User: The target is a DUF3168 domain-containing protein from Bacillota.

Target sequence: MINKVYSILKALNIPVKYMLRPELNSKNKIVASYHFFSEGYETYGDGKGKEFGGSLQVDIFSTVDYTSIVDQTMFLLESNGFRLADSRDSFDSLNANTQYYQKTMVFNYIESGVQNGSKN

Starting nanobody, numbered sequentially like the target: EVQLQESGGGLVQAGGSLRLSCAASGSISRYDVLGWYRQAPGKQREVVAVIYSDGSTIYVDSVKGRFTISRDNAKNTVYLQMNSLKPEDTAVYYCNVADDDEDEPAEWGKGTLVTVSS

A model of the two together, with the target as the first chain:
């Protein structure tokens, strides 16, 4: 799953790291980080069929307008079997003189439903 | 670092077709993700189509069924076939590769202008 998500997010053409935030600087003004949580088997009300799945968190960190990158992130992940469950904005500081925006997006997935695009 | 040059843009009437080419200065076979992007006047650059090393593709909904991305590793070239063009497809089109360096994404080329008249 780690390598699949990295391959999906590479198309953003920004620095992307698993678990760690890539360095924000004058060259790299938008960066992404991702990690997983709540992994396990899910059973819905009828008790039939258990699928292994979880939640993917993607954080976009930016010192500039990031709306296009956020939209592209949603597009790339939803095209590959992830479903957006939640998103949040926040604002913080790198140091005393530099601030950044953060978009947190949470996607739910079932492992059997995740793929790198589709064949035409 | 590979350098990319887009070509094939021009003026075309709505309903027409164009084939864009992206020539690379070196091998593209090592990249597992290649894409076409576009930037309309006054807007940010957006992804249009992506092709993965396994041959799978994704397209934004606005071009699905009309555009086809392909790659020719022997020629180090990426293509975008654009059919049934609409005025809303007017933009500068760019290709890019997914850089294997997590901190240093590949640089953008100059792009190729596509203008679709009504």
């Amino acid at each position: 799953m780690i390598n699949k998500v990295y391959s999906i997010l590479k198309a953003l053409n920004i620095p992307v790291k698993y678990m760690l935030r890539p360095e924000l600087n004058s060259k790299n003004k938008i960066v992404a980080s991702y990690h997983f949580f709540s992994e396990g088997y899910e059973t819905y009300g009828d008790g039939k069929g258990k699928e292994f799945g979880g939640s993917l968190q993607v954080d976009i960190f930016s010192t500039v307008d990031y709306t296009s990158i956020v939209d592209q992130t949603m597009f790339l992940l939803e095209s590959n079997g992830f479903r957006l469950a939640d998103s949040r904005d926040s604002f913080d500081s790198l140091n005393a003189n530099t601030q950044y925006y953060q978009k947190t997006m949470v996607f739910n997935y079932i492992e059997s439903g995740v793929q790198n695009g589709s064949k035409n | 670092e590979v350098q990319l040059q887009e070509s094939g843009g021009g003026l075309v009437q709505a309903g027409g077709s164009l084939r864009l080419s992206c020539a690379a200065s070196g091998s593209i076979s090592r990249y597992d993700v290649l894409g076409w992007y576009r930037q309309a006047p006054g807007k940010q650059r957006e992804v249009v189509a992506v092709i993965y090393s396994d041959g799978s593709t994704i397209y934004v909904d606005s071009v699905k069924g009309r555009f086809t991305i392909s790659r020719d590793n022997a020629k180090n070239t990426v293509y975008l076939q654009m059919n049934s063009l609409k005025p809303e497809d007017t933009a500068v089109y760019y290709c890019n590769v997914a850089d294997d360096d997590e901190d240093e994404p590949a640089e953008w080329g100059k792009g190729t202008l596509v203008t679709v008249s009504s």

Reply: All structures and changes in binding discussed here come from computation, with nothing measured in a laboratory.

User: In the binder's CDR1, Asp32 hydrogen-bonds to target Ser7 and forms a salt bridge with Lys10. What does D32E do?

Reply: Predicted affinity decreases. The mutant cannot be placed reliably on the target, so its contacts offer no explanation. Glutamate keeps the charge, which suggests that its extra length is the difficulty. The starting sequence remains the template.

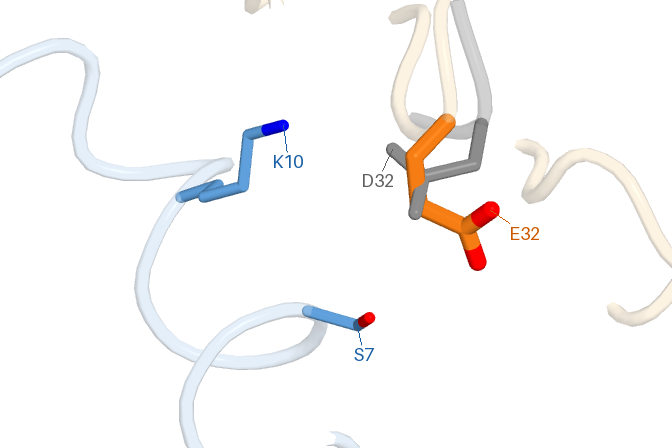
D32E beside target Ser7 and Lys10, with the old side chain gray, the new one orange and target residues blue. Here and below, any dashes link polar atoms that lie close in one sampled model; only those that persist from model to model count as bonds in the text.

User: Binder Tyr52, in CDR2, hydrogen-bonds to target Asn80 and rests against Asn116. How does Y52F fare?

Reply: It scores about level with the template, which stays. Phe52 trades those contacts for packing against target Ile8, and binder Asp32 loses its bond to Ser7. The hydroxyl seems dispensable, perhaps because the new nonpolar contact compensates.

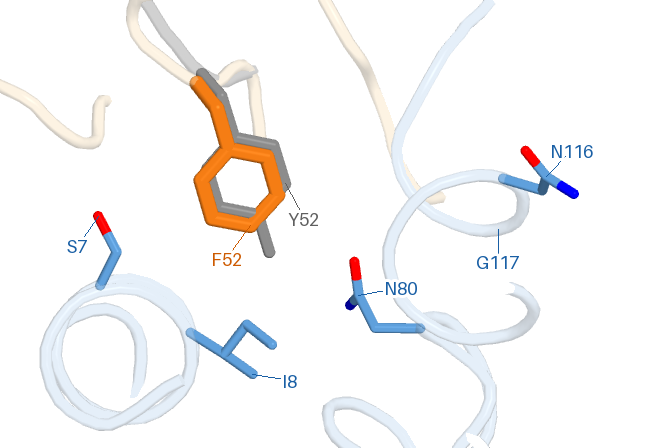
Y52F with target Ser7, Ile8, Asn80 and Asn116.

User: What about D100I in CDR3, where the aspartate only grazes target Tyr6?

Reply: Predicted affinity increases, and this mutant becomes the template. Ile100 lies against target Tyr6 and Ser7. Nearby, the binder's Glu102 backbone gains a hydrogen bond to target Lys10, and binder Asp103 gains one to Tyr6. The binder gives up some contacts, including the bonds from its Asp32 to target Ser7 and from its Thr57 to target Ser118. A branched hydrocarbon probably suits the tyrosine ring better than a carboxylate, which is costly to strip of water.

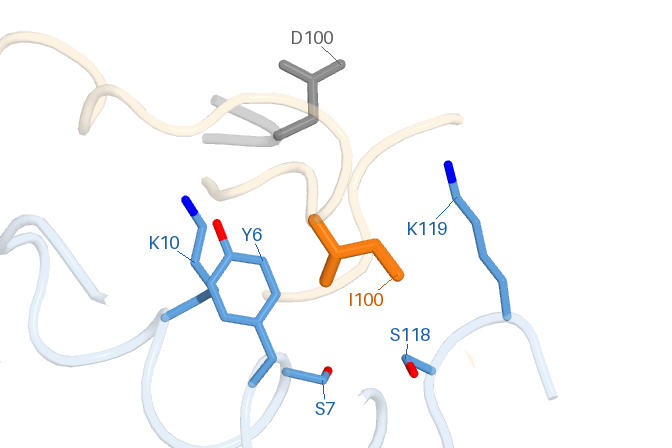
D100I near target Tyr6, Ser7 and Lys10, with the old binder laid onto the new pose.

User: With binder Ile100 now against target Tyr6 and Ser7, what happens with I100Y?

Reply: The mutant scores far below the template. Tyr100 still meets target Tyr6 and reaches Asn3, but leaves Ser7. The long, flat ring may fit this patch less closely than compact isoleucine, which is kept.

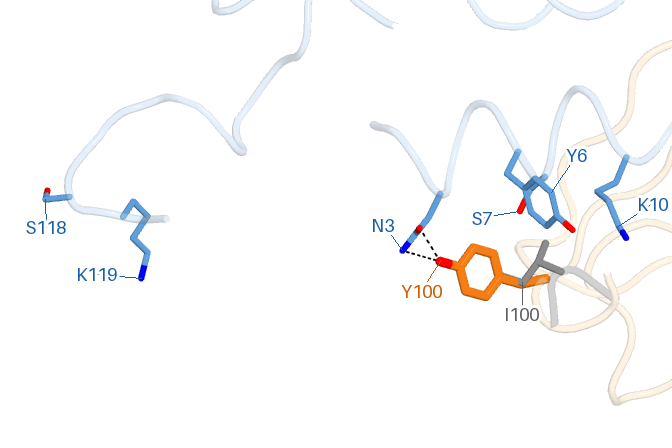
I100Y with target Asn3, Tyr6 and Ser7.

User: In this template, binder Asp32 has no lasting target contact. How does D32E do here?

Reply: Predicted affinity goes down, so Asp32 stays. Glu32 only brushes target Ser7 and Asn116. Those faint contacts do not explain the loss, though both backgrounds favor the shorter acid.

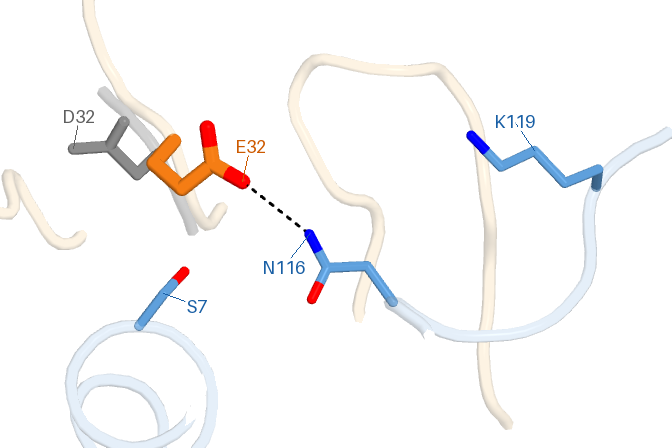
D32E with target Ser7, Asn116 and Lys119.

User: Suppose D32N, I100H and E104N come together. Binder Asp32 has no stable partner, Ile100 sits against target Tyr6 and Ser7, and Glu104, in CDR3, lightly contacts target Lys27.

Reply: Predicted affinity decreases sharply, and none is kept. His100 stays against target Tyr6 and hydrogen-bonds to it and Ser7, while Asn32 skims Ser7 and Asn104 skims Asn28. The bonds from binder Tyr52 to target Asn80 and binder Asp103 to target Tyr6 disappear. Losing two acids and a hydrophobic side chain may outweigh the new bonds, but the mutations cannot be judged separately.

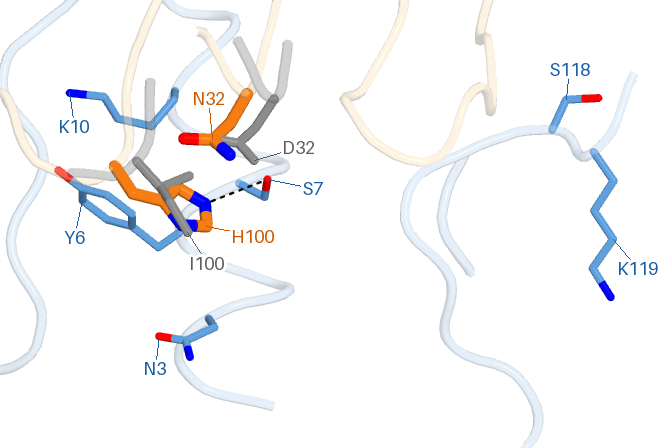
I100H and D32N with target Tyr6, Ser7 and Lys10.

User: Binder Ile58, in CDR2, nestles against target Phe75, Leu76 and Ser79. What is the effect of I58F?

Reply: It scores well below the template and is dropped. No dependable arrangement of the complex emerges. One possibility is that the rigid ring is too bulky for the space against this helix.

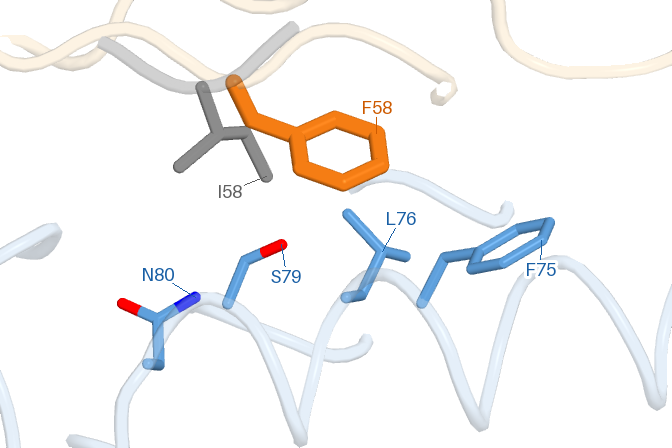
I58F with target Phe75, Leu76 and Ser79.

User: And I58V, at that same contact with target Phe75, Leu76 and Ser79?

Reply: Predicted affinity decreases, though less severely. Val58 keeps Phe75 and Ser79 but no longer reaches Leu76, and binder Gln44 loses its hydrogen bond to the target's Ser68 backbone. Isoleucine stays, its extra carbon apparently helping to fill the patch.

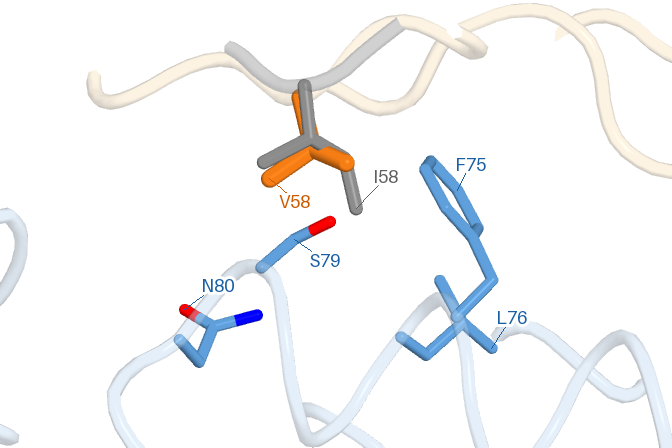
I58V with target Phe75, Leu76 and Ser79.

User: Binder Glu104 makes only glancing contact with target Lys27. How does E104H compare?

Reply: This mutant falls far below the template. His104 finds no steady partner. Elsewhere, binder Thr57 regains its backbone bond with target Ser118, while binder Tyr52 loses its bond to target Asn80. Glutamate, which is retained, may attract Lys27 usefully even without close contact.

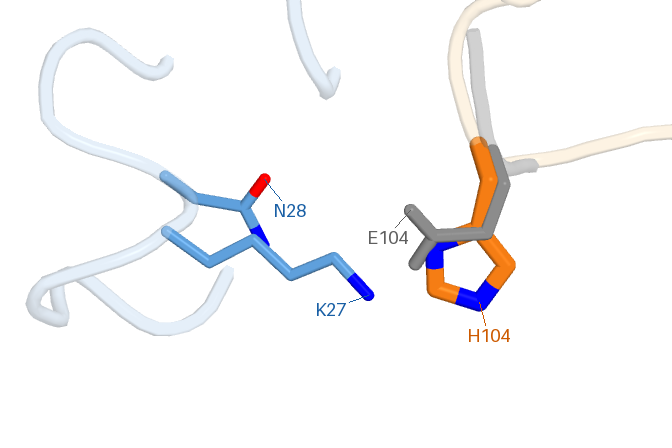
E104H near target Lys27 and Asn28.

User: What does I58E do, replacing the isoleucine that lies against target Phe75, Leu76 and Ser79?

Reply: There is a large decrease in predicted affinity, and the binder's placement becomes uncertain. A carboxylate would probably shed water beside phenylalanine and leucine with little in return. Ile58 remains.

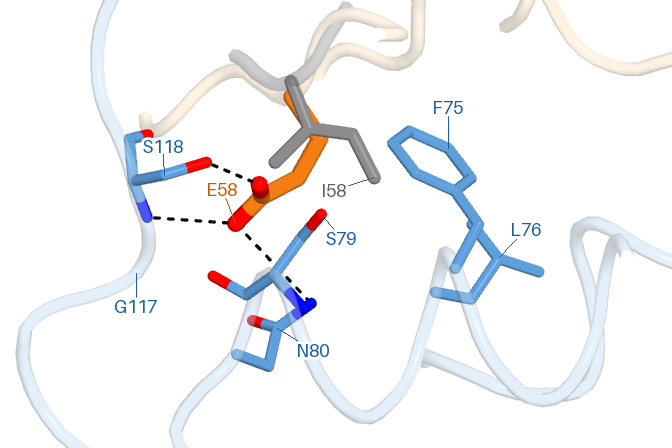
I58E with target Phe75, Leu76 and Ser79.

User: Consider N96K, A98M and E107M, all in CDR3. Binder Asn96 rests on target Asn13, Ala98 rests on target Lys10, and Glu107 has no regular contact.

Reply: Together they score far below the template and are discarded. Lys96 hardly reaches target Asn13, Met98 touches Lys10 and Ala11, and Met107 stays free. Binder Tyr37 loses its hydrogen bond to target Asn13, and binder Arg45 its backbone bond to target Ser68. The longer side chains at 96 and 98 may crowd the interface, though no single mutation can be blamed.

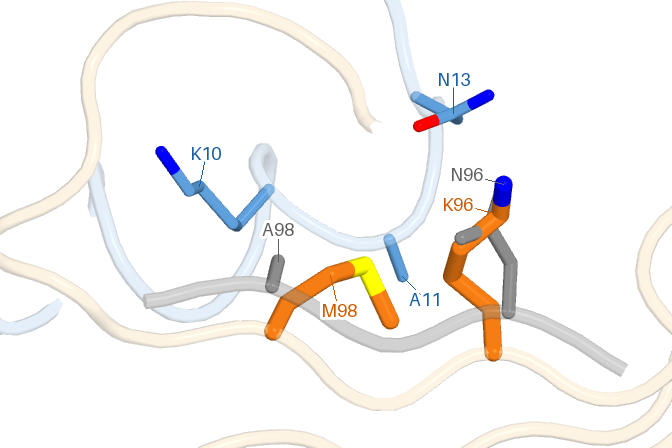
A98M and N96K with target Lys10, Ala11 and Asn13.

User: How about S53G, N96Y and I100L? Binder Ser53, in CDR2, grazes target Gly117, while Asn96 meets target Asn13 and Ile100 meets Tyr6 and Ser7.

Reply: Predicted affinity drops steeply, leaving the template as it is. The modelled complex is too uncertain to show why, and this combination cannot tell us whether leucine alone would serve at 100.

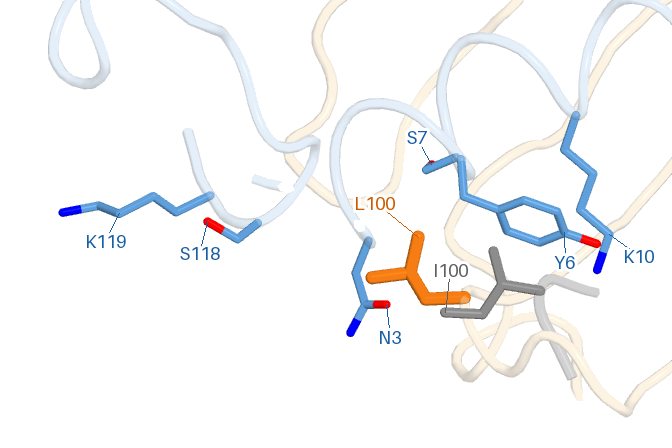
I100L with target Tyr6, Ser7 and Lys10.

User: What if I100E alone replaces the isoleucine against target Tyr6 and Ser7?

Reply: The mutant scores far below the template, so Ile100 stays. Glu100 keeps only a faint contact with Tyr6, much like the original aspartate. Both acids seem poor partners for a surface that rewards compact nonpolar packing.

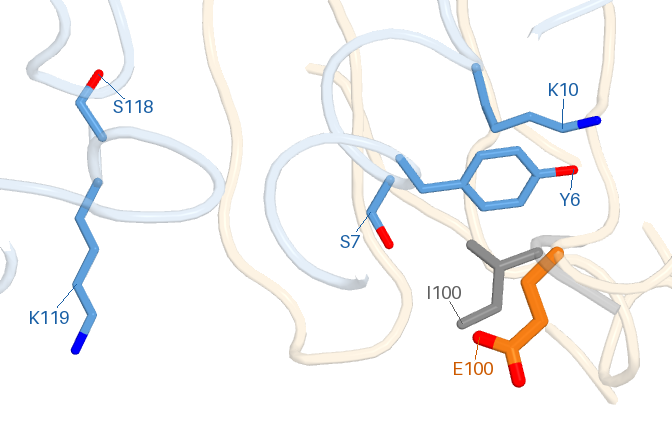
I100E with target Tyr6, Ser7 and Lys10.

User: Take V33P, S56Y and P105R. Binder Val33 in CDR1 touches target Ala11, Ser56 in CDR2 brushes target Asn116, and Pro105 in CDR3 lies along target Asn13, Ile14 and Pro15.

Reply: Predicted affinity decreases greatly, and all three are set aside. No trustworthy binding geometry is found. Adding one proline and removing another could reshape two loops, but the cause is unresolved.

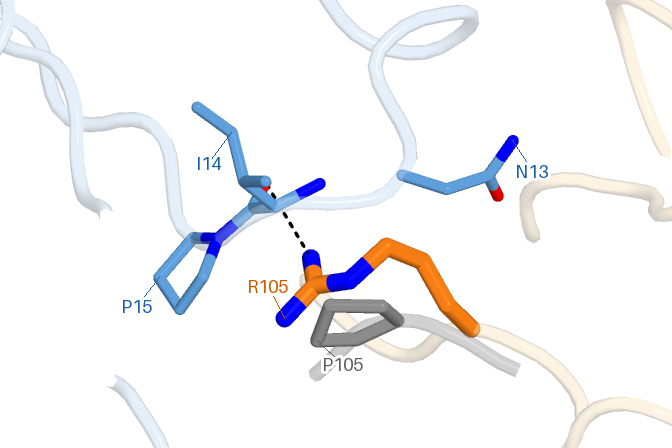
P105R with target Asn13, Ile14 and Pro15.

User: What comes of S56N with D101Y and E102R in CDR3? Binder Ser56 is just in reach of target Asn116, Asp101 has no steady partner, and the Glu102 backbone bonds to target Lys10.

Reply: Predicted affinity is essentially unchanged, and the template stands. Asn56 skims target Asn80 and Gln115, Tyr101 stays free, and Arg102 keeps the bond to Lys10, which the binder's Asp103 backbone now bonds to as well. A backbone bond can plausibly survive a reversal of side-chain charge, although opposing effects might be cancelling here.

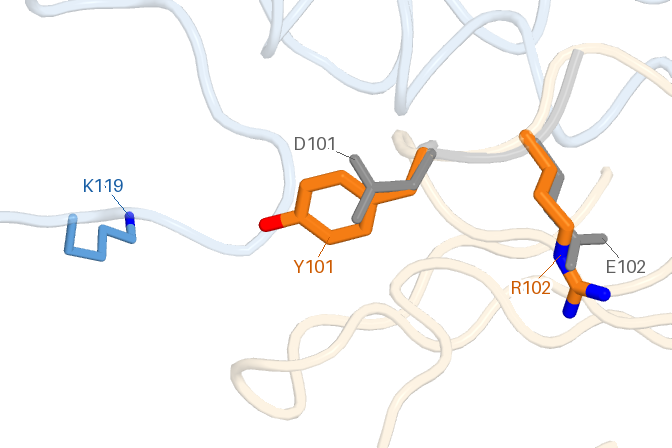
E102R and D101Y with target Lys119.

User: And E102R with N96R and D99E? The binder's Glu102 backbone bonds to target Lys10, Asp99 in CDR3 grazes that lysine, and Asn96 sits against target Asn13.

Reply: This combination scores far below the template and is not kept. Arg102 holds the backbone bond and Glu99 still grazes Lys10, but Arg96 has little contact with Asn13. That target residue loses its bond to binder Tyr37 and gains one to the binder's Ala106 backbone. Since E102R is tolerated in other company, suspicion falls on the other two. Every mutant enlarging residue 96 has fared badly, though always alongside further mutations.

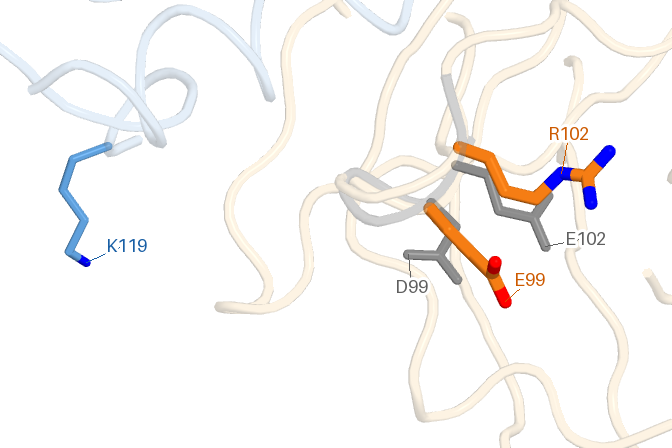
E102R and D99E with target Lys119.

User: What does E104R do to the binder, given the glutamate's light contact with target Lys27?

Reply: Predicted affinity decreases markedly, so Glu104 stays. Arg104 makes no lasting contact. As with histidine, a likely attraction to Lys27 is lost, and arginine may add repulsion.

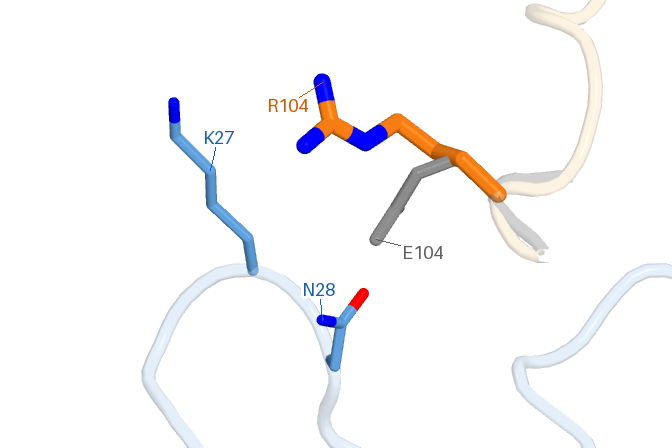
E104R near target Lys27 and Asn28.

User: Binder Tyr52 bonds to target Asn80 and leans on Asn116. How does Y52W turn out?

Reply: It scores above the template and takes its place. Trp52 hydrogen-bonds to target Ser7, including its backbone, and presses against Ser7, Ile8 and Asn116. Binder Ser56 also settles against target Asn116, and binder Thr57 recovers its backbone bond with target Ser118. The indole seems to combine the Ile8 contact seen with phenylalanine with a broader surface and a hydrogen-bond donor.

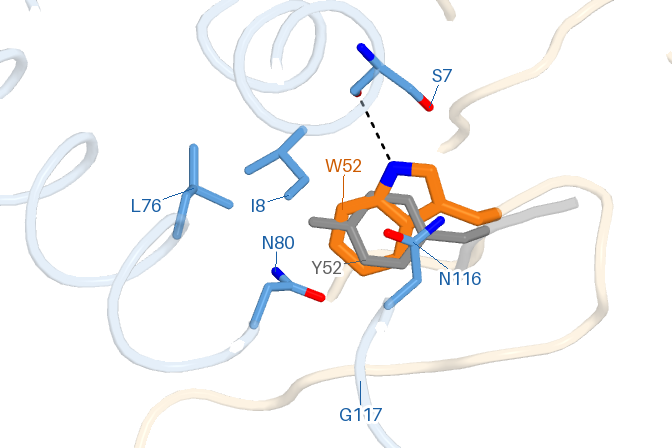
Y52W with target Ser7, Ile8, Asn80 and Asn116.

User: What about S56N with D103P and A106G in CDR3? Binder Ser56 now bonds to the target's Asn116 backbone and touches Asn116 and Gly117. Asp103 brushes target Tyr6, Lys10, Pro15 and Lys17, and Ala106 has no stable contact.

Reply: Predicted affinity increases, making this the new template. Asn56 hydrogen-bonds to target Asn80 and rests against Asn116, Pro103 grazes Tyr6 and Lys10, and the Gly106 backbone bonds to Asn13. In exchange, binder Tyr37 and Asn96 lose their contacts with Asn13, and binder Thr57 its bond with target Ser118. Asn56 may take over the Asn80 bond that Tyr52 once made, while proline and glycine may help CDR3 adopt a suitable shape. The gain belongs to the three together.

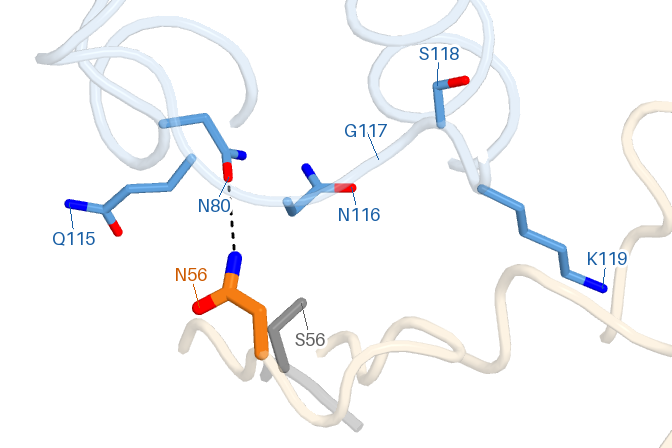
S56N with target Asn80, Gln115 and Asn116.

User: Which design is best overall, and what does this target want from a binder?

Reply: The best carries Y52W, S56N, D100I, D103P and A106G. It scores far above the starting nanobody, and its interface is predicted with confidence.

Its sequence is: EVQLQESGGGLVQAGGSLRLSCAASGSISRYDVLGWYRQAPGKQREVVAVIWSDGNTIYVDSVKGRFTISRDNAKNTVYLQMNSLKPEDTAVYYCNVADIDEPEPGEWGKGTLVTVSS

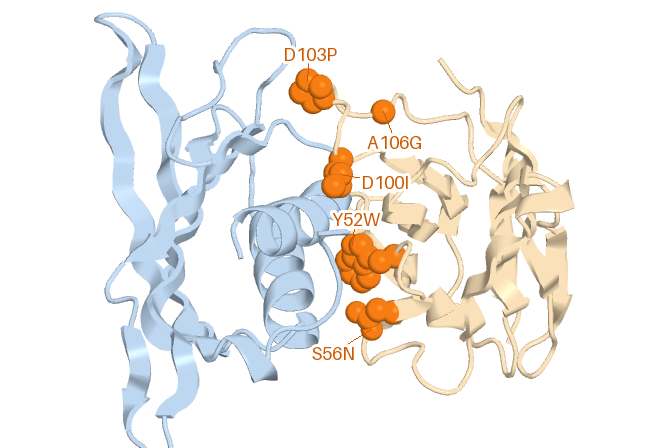
The final complex, with the target pale blue, the binder pale orange and side chains that differ from the start as orange spheres.

The predictions favor closely fitted hydrophobic side chains at three binder positions: isoleucine at 100 against target Tyr6 and Ser7, isoleucine at 58 against Phe75, Leu76 and Ser79, and tryptophan at 52, which covers Ile8 and Asn116 while bonding to the Ser7 backbone. They also favor aspartate at 32 and glutamate at 104, which in the final model form salt bridges with target Lys119 and Lys27. Asn56, Pro103 and Gly106 are favored as a set.

Unchanged binder residues supply much of the remaining modelled interface. Framework Gln44, Arg45, Val47 and Val60 meet the target around Ser68, Gln72 and Phe75. Binder Val33, Tyr37 and Val50 surround target Ala11, and binder Pro105 lies along target Asn13 to Pro15.

The predictions argue against acids or aromatic rings at 58 and 100, valine at 58, glutamate at 32, and histidine or arginine at 104. Long or bulky residues at 96 also look unfavorable, though that evidence comes only from combined mutations.